User: The target is a DUF952 domain-containing protein from Verticillium longisporum.

Target sequence: MSIADIPSPLPTYLYKIIPSAPPATLPQEWPLSDLDRKDGYIHLSTARQAPVTAGLFFKEHQSLWVLKLRLASFAAGNLRWEAAGSDVYPHLYGQNFGAAEIVDARELRRGEAQVWGMALEGEVWLE

Starting binder: SAAERYRRLLFDLRDGRDDPDLLDPFKFAVQRFERRGGPDERRIAELLRRAMAEAMAGASEAELDRLARELAEAAERAGADELFFYDYYLSQ

Modelled complex:
Amino acid sequence: MSIADIPSPLPTYLYKIIPSAPPATLPQEWPLSDLDRKDGYIHLSTARQAPVTAGLFFKEHQSLWVLKLRLASFAAGNLRWEAAGSDVYPHLYGQNFGAAEIVDARELRRGEAQVWGMALEGEVWLE
Amino acid sequence: SAAERYRRLLFDLRDGRDDPDLLDPFKFAVQRFERRGGPDERRIAELLRRAMAEAMAGASEAELDRLARELAEAAERAGADELFFYDYYLSQ
């Protein structure tokens, strides 16, 4: 019986949703959230998954900041694709990320009456 | 309170059980706690699976309220701040 598949080819970028604007000078190591620290891996999303994550877990937010990370910058074997919810999500083990892995950051916004999935549909910055 | 939030989530799941957006947060939580693997975390995952099953089966408000309280107690025992919707990405 097949489990949800790992993307093929792997995406160029992965995304980290954060609650507030990043500092102007990005740290070498991004501070772990309590969730990431307790779980023992960093939760990331693909471009397709970021709107889903926002819609499920950030319903009360009208704006979010998102970090764009280069997948190829991670050490071989540290990125694991694991079942989460109804999909397969990238989880980063054994390392952190920071200024070396972050290629861009952006505030994304929704209208007061929009759900995140609709607001981010067709968002070209999520590639 | 945590118990009130969990009760509301279970009622919403019972009432809208065809909606994957209501089910997926429970699946995320179960998988997270199973992956952590400690005995308290396994208890939380077991309670979450049971609560999901009861809500999907249309259990009474009294039954779901009891399960919500059990979840809140288990989360407190494990030192978990939130099981479902505390933002994955908030730093402390």

Expert: All structures and outcomes here are computed predictions, untested by experiment.

User: Does D24E/K27L/A80L in the binder weaken binding?

Expert: Yes, predicted binding falls sharply. In binder helix 2, D24 and K27 both hydrogen-bond to target S86, while loop residue A80 has no steady contact. Leucine cannot keep K27's bond, but the variant has no reliable pose to show which substitution is responsible.

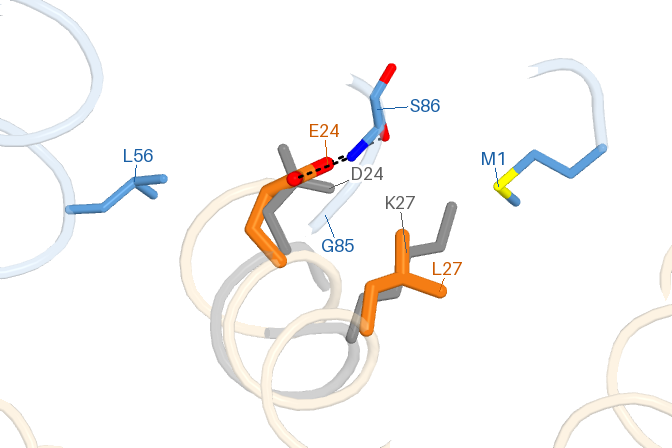
D24E/K27L near target L56, G85 and S86, with old side chains gray, new ones orange and target residues blue. Here and below, any dashes link polar atoms that lie close in one sampled model; the text goes by what most predictions agree on, which may be fewer bonds.

User: Can I order D87Y/Y89R without worrying about losing binding?

Expert: No, expect a steep drop. In the binder's C-terminal loop, D87 only grazes the target, while Y89 rests against target F58. A charge replacing that aromatic contact may explain why no convincing complex forms.

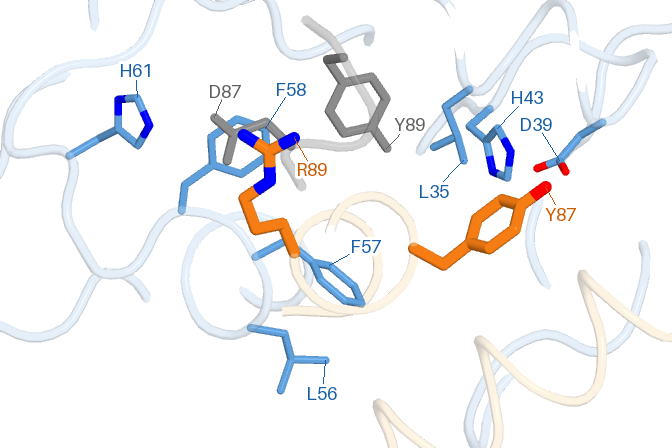
D87Y/Y89R overlaid on the parent's pose, near target F57, F58 and H61.

User: Is D21A/D24I/F28W stronger, weaker or unchanged?

Expert: Much weaker in the prediction, with no settled pose. All three original helix residues touch target L56, and F28 also reaches target F57, A84, G85 and Y89. Tryptophan may crowd that site, and isoleucine cannot hydrogen-bond to target S86 as D24 does.

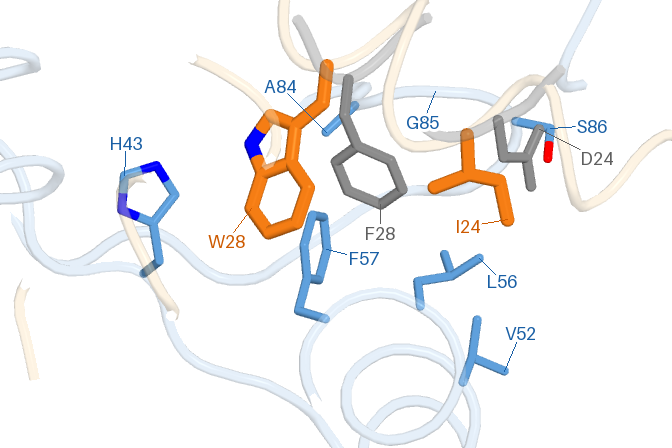
D24I/F28W near target L56, F57 and S86.

User: What is the net effect of G16A/Y89R?

Expert: A large predicted loss, with no dependable placement. Binder loop residue G16 has no steady target contact, so suspicion falls on removing the ring beside target F58, although replacing glycine could also strain the loop.

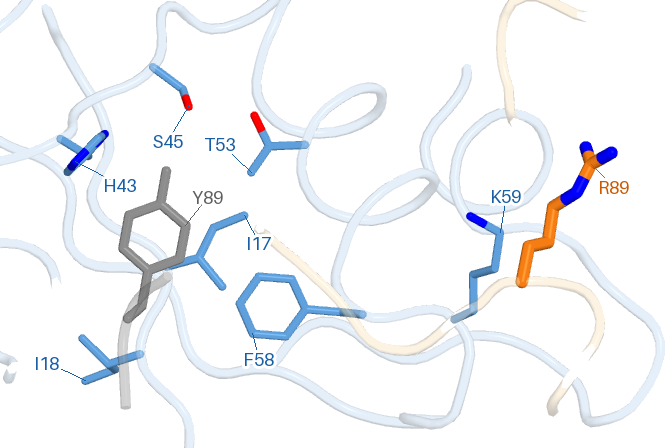
Y89R overlaid on the parent's pose, near target H43 and F58.

User: Does the design bind better with R32A/Y89W?

Expert: No, it is modelled as far worse and finds no clear pose. Alanine removes helix residue R32's salt bridge to target D39 and its contacts with target L35 and H43. Tryptophan keeps binder position 89 aromatic but may be too bulky.

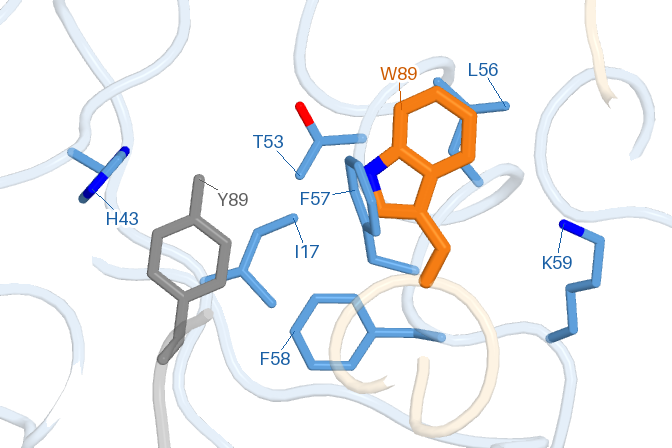
Y89W overlaid on the parent's pose, near target H43, F57 and F58.

User: Is D24E/K27E an upgrade?

Expert: Yes, a predicted upgrade, and it becomes the parent. Binder E24 keeps the contacts with target L56 and S86, and now also touches target G85 and bonds to the S86 backbone. Binder E27 stays against G85 but gives up lysine's bond to S86. Glutamate's extra reach at 24 plausibly suits this target loop, which suggests K27L or A80L drives the earlier loss.

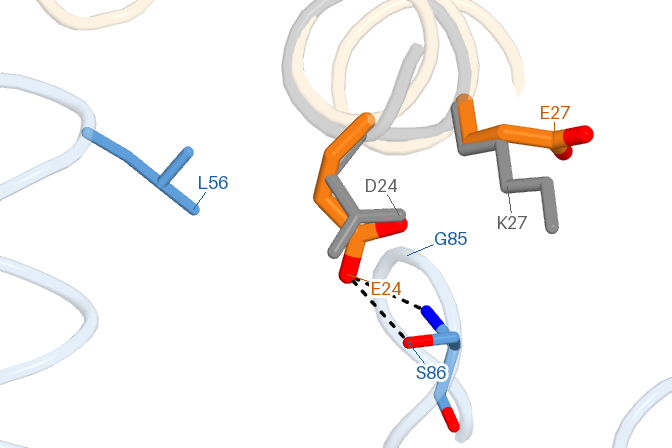
D24E/K27E beside target L56, G85 and S86.

User: Does Q31N/R35M/Q92M weaken binding?

Expert: Yes, severely, with no trustworthy complex predicted. Binder helix residue R35 forms a salt bridge with target E82 and hydrogen-bonds to target Y41 and the A83 backbone, none of which methionine can reproduce. Shortening binder Q31 may also break its bond to the target G85 backbone. The binder's terminal Q92 only brushes target P19.

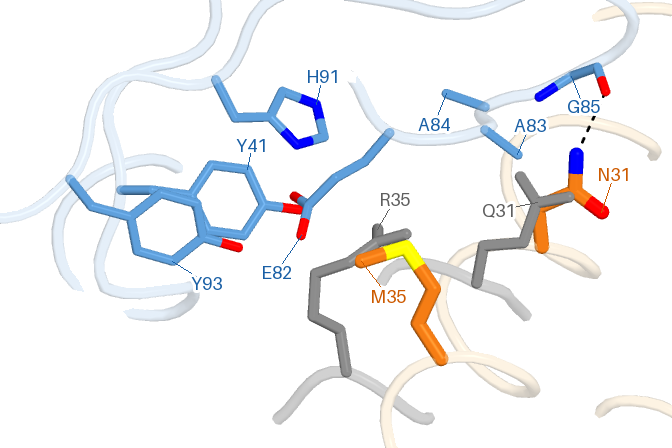
Q31N/R35M near target Y41, E82, A83 and G85.

User: Can I order R35Q/F85A without risking binding?

Expert: No, binding is expected to fall greatly, and the pose is unresolved. Glutamine lacks the charge that pairs with target E82, while alanine removes a binder loop ring lying against target L35, H43 and F57. Either loss could matter.

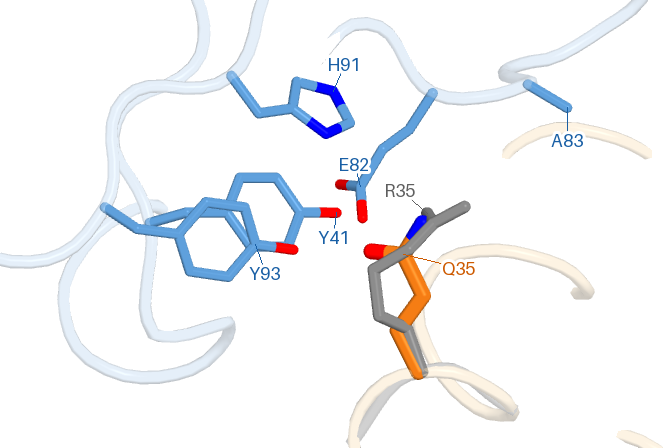
R35Q overlaid on the parent's pose, near target Y41 and E82.

User: How would you sort D21F/E24Y/Y89G: stronger, weaker or no change?

Expert: A much weaker predicted binder, lacking a clear placement. Rings replace two acidic residues beside target L56, probably disrupting E24's bonds to target S86. Glycine also strips away the side chain touching target F58.

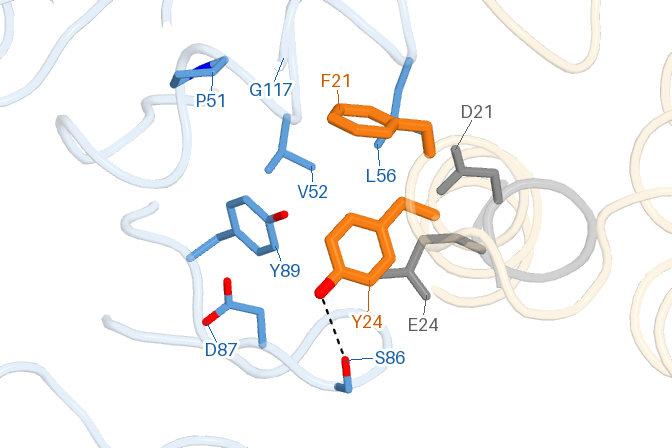
D21F/E24Y near target V52, L56 and S86.

User: What is the net effect of E24K/R36F on the parent?

Expert: A heavy loss in computed binding. Lysine cannot accept hydrogen bonds from target S86, and phenylalanine cannot keep helix residue R36's salt bridge to target D39 or bond to the target K38 backbone. Without a credible pose, both explanations remain inferences.

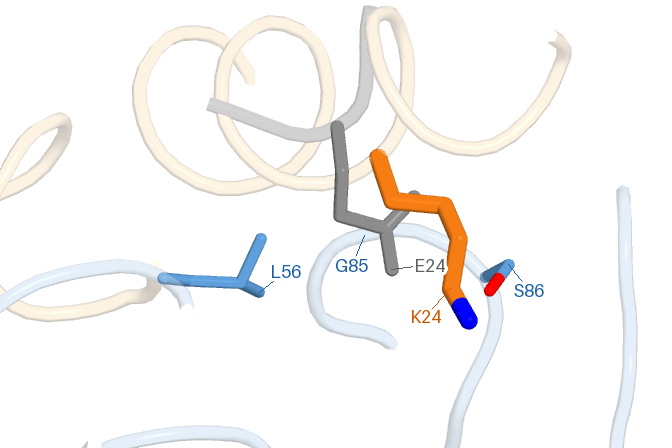
E24K overlaid on the parent's pose, near target L56, G85 and S86.

User: Is binding better with R36V/Y88D?

Expert: No, it is predicted to be much worse, with no definite pose. Valine forfeits the pairing with target D39. In the binder loop, aspartate puts a charge where Y88 covers target L35, probably a poor match for a greasy residue flanked by target D34 and D36.

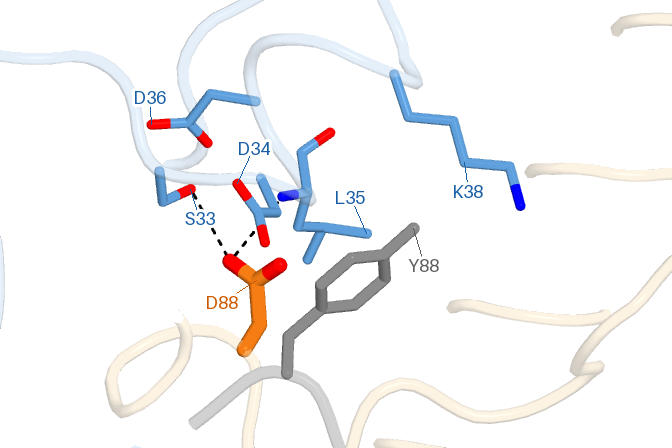
Y88D near target D34, L35 and D36.

User: Is P25Q/E27G/F85L an upgrade?

Expert: No, more of a predicted sidegrade, so the parent stays. In the binder helix, Q25 keeps proline's contact with target F57 and bonds to the target L56 backbone, while G27 nearly loses target G85. Binder L85 holds target L35 and F57 but not H43. Among other gains, binder D21 forms a salt bridge with target K59. These changes may cancel out.

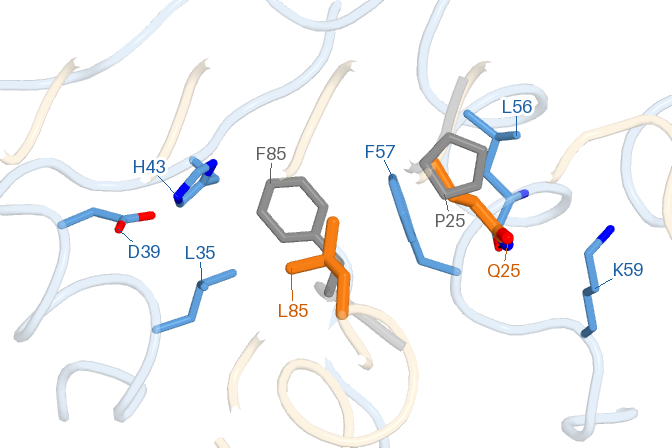
P25Q/F85L near target L35, L56 and F57.

User: Does R35S/F85W weaken binding?

Expert: Yes, modelled binding drops drastically, leaving no reliable arrangement. Serine is short and neutral, so it probably misses target Y41, E82 and A83. Tryptophan may also overfill the space by target L35 and F57, which accepts phenylalanine or leucine.

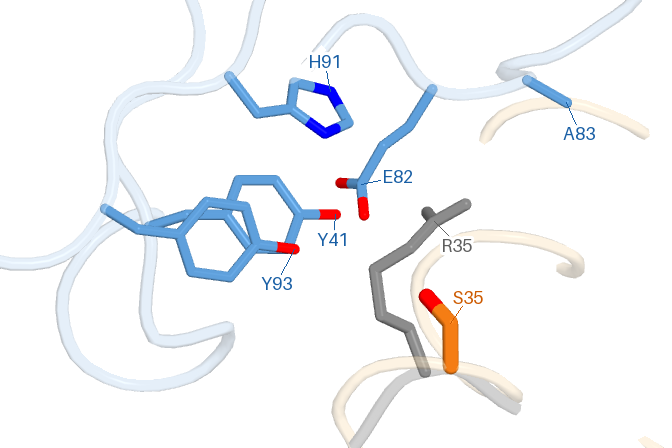
R35S overlaid on the parent's pose, near target Y41, E82 and A83.

User: Can I safely order Q31R/G79Q?

Expert: No, expect a major loss of binding. Binder Q31 lies against target A84 and bonds to the G85 backbone, while binder loop residue G79 skims target K38. Arginine may be too long, or the loop may need glycine's flexibility, but the pose is too uncertain to tell.

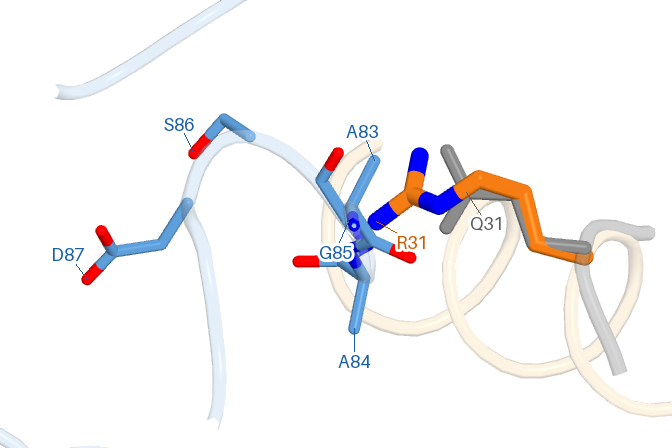
Q31R overlaid on the parent's pose, near target A84 and G85.

User: Which bin fits Q31H/A80Y/L90N: stronger, weaker or no change?

Expert: Stronger, by prediction, and this variant is the new parent. Binder H31 keeps the bond to the target G85 backbone and spreads its ring across target A83, A84 and G85. Previously idle binder loop positions join in: Y80 leans on target K38, and N90 hydrogen-bonds to target H61 and the F57 backbone.

Meanwhile, binder R32 leaves target H43, and binder R36 loses its packing against target K38 and salt bridge to D39. The broader interface seems to outweigh that, though no single substitution can be credited.

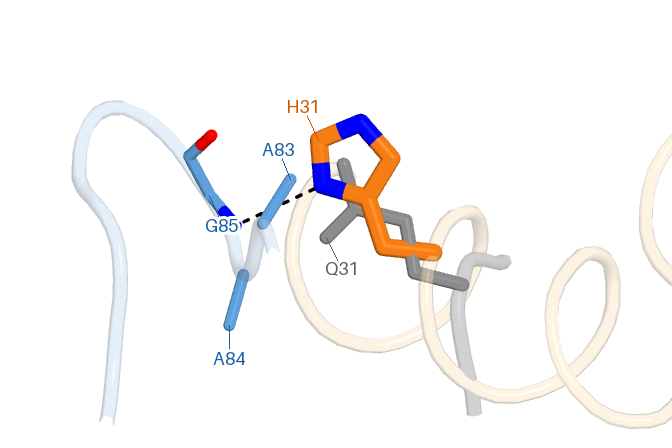
Q31H beside target A83, A84 and G85.

User: What is the net effect of F28W/G79W?

Expert: A large loss in predicted binding, with no firm pose. Binder F28 sits between the target's L56/F57 patch and A84/G85 stretch, where tryptophan again may not fit. The backbone of binder G79 now bonds to target K38, and a bulky replacement could distort that loop.

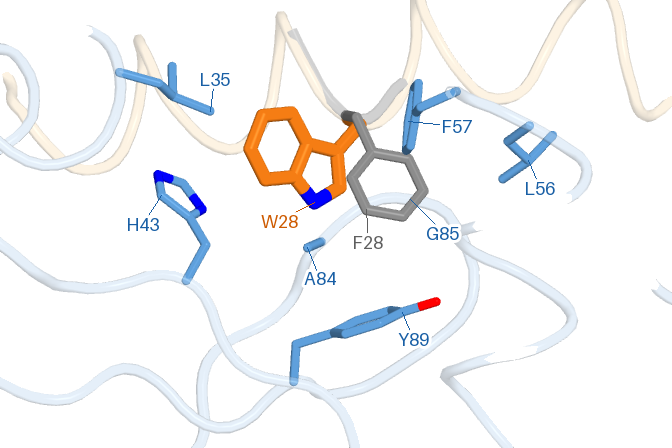
F28W overlaid on the parent's pose, near target L56, F57 and A84.

User: Does the binder do better with F85M/Y86F?

Expert: Yes, predicted binding improves, and both loop substitutions carry forward. Binder M85 touches target L35, H43 and F57, just as phenylalanine does. Binder F86 stays against target F57 but loses tyrosine's hydrogen bond to target E60. Flexible methionine may fit more comfortably, but the contacts do not explain the gain.

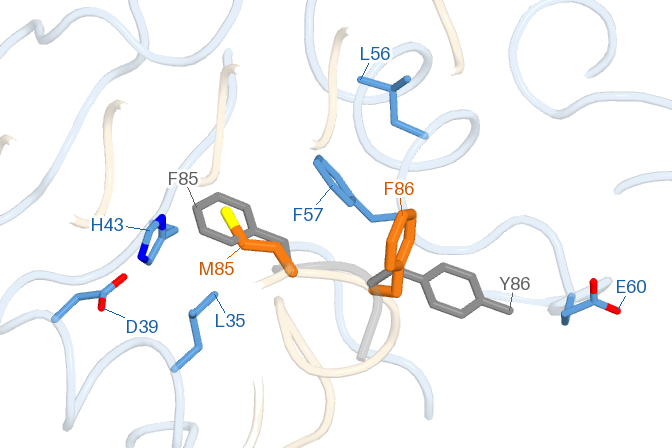
F85M/Y86F near target L35, H43, F57 and E60.

User: Is E24A/R32Q an upgrade?

Expert: No, a severe predicted downgrade, without a convincing complex. Alanine removes the hydrogen bonds to target S86, and glutamine cannot form the salt bridge to target D39. The binder helix probably loses its hold at both places.

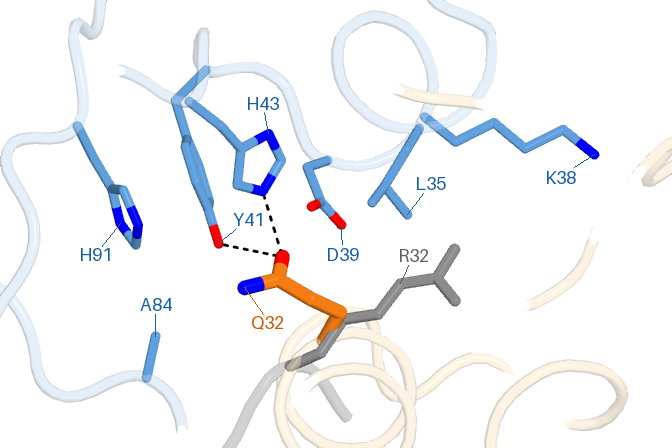
R32Q near target L35, D39 and H43.

User: Does M85F/Y89R weaken binding?

Expert: Yes, predicted binding is far weaker and the pose shifts, so the parent stays. Binder Y89 nestles against target L35, H43 and F58, whereas R89 merely grazes target P19. Binder F85 only skims target L56, F57 and K59. New contacts, from binder F86 to target L35 and binder Y88 to target P19 and F58, do not compensate. Y89R is the likelier cause, since earlier parents tolerate F85 and every variant containing R89 fares badly.

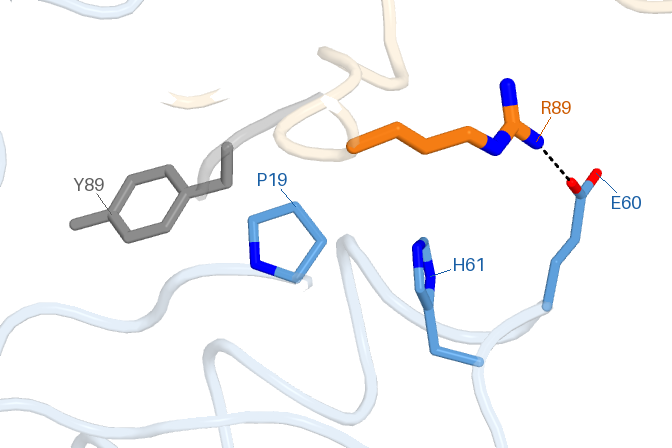
Y89R near target P19, E60 and H61, with the parent overlaid on the variant's pose.

User: Which design is best overall?

Expert: The one carrying D24E/K27E/Q31H/A80Y/F85M/Y86F/L90N, predicted to bind far better than the start, with a confidently modelled interface.

Final sequence: SAAERYRRLLFDLRDGRDDPDLLEPFEFAVHRFERRGGPDERRIAELLRRAMAEAMAGASEAELDRLARELAEAAERAGYDELFMFDYYNSQ

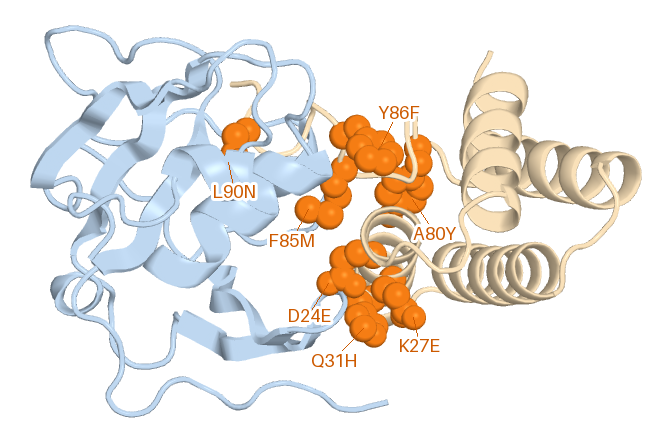
The final complex, with the target pale blue, the binder pale orange and substituted side chains as orange spheres.

User: What does this target want from a binder?

Expert: The predictions favor a helix with phenylalanine at 28 against target L56 and F57, surrounded by polar anchors: glutamate at 24 for target S86, histidine at 31 along target A83 to G85, and arginines at 32 and 35 for target D39 and E82.

In the binder's C-terminal loop, they favor methionine at 85, phenylalanine at 86 and tyrosine at 89, together covering target L35, H43, F57 and F58. Binder G79 and Y80 engage target K38, and N90 offers a polar side chain whose partners vary, ending beside target I17 and I18.

They disfavor tryptophan at 28, very small or very bulky residues at 85, charge at 88 or 89, and removal of the anchors at 24, 32 and 35. Every variant combines substitutions, so each of these preferences is an inference.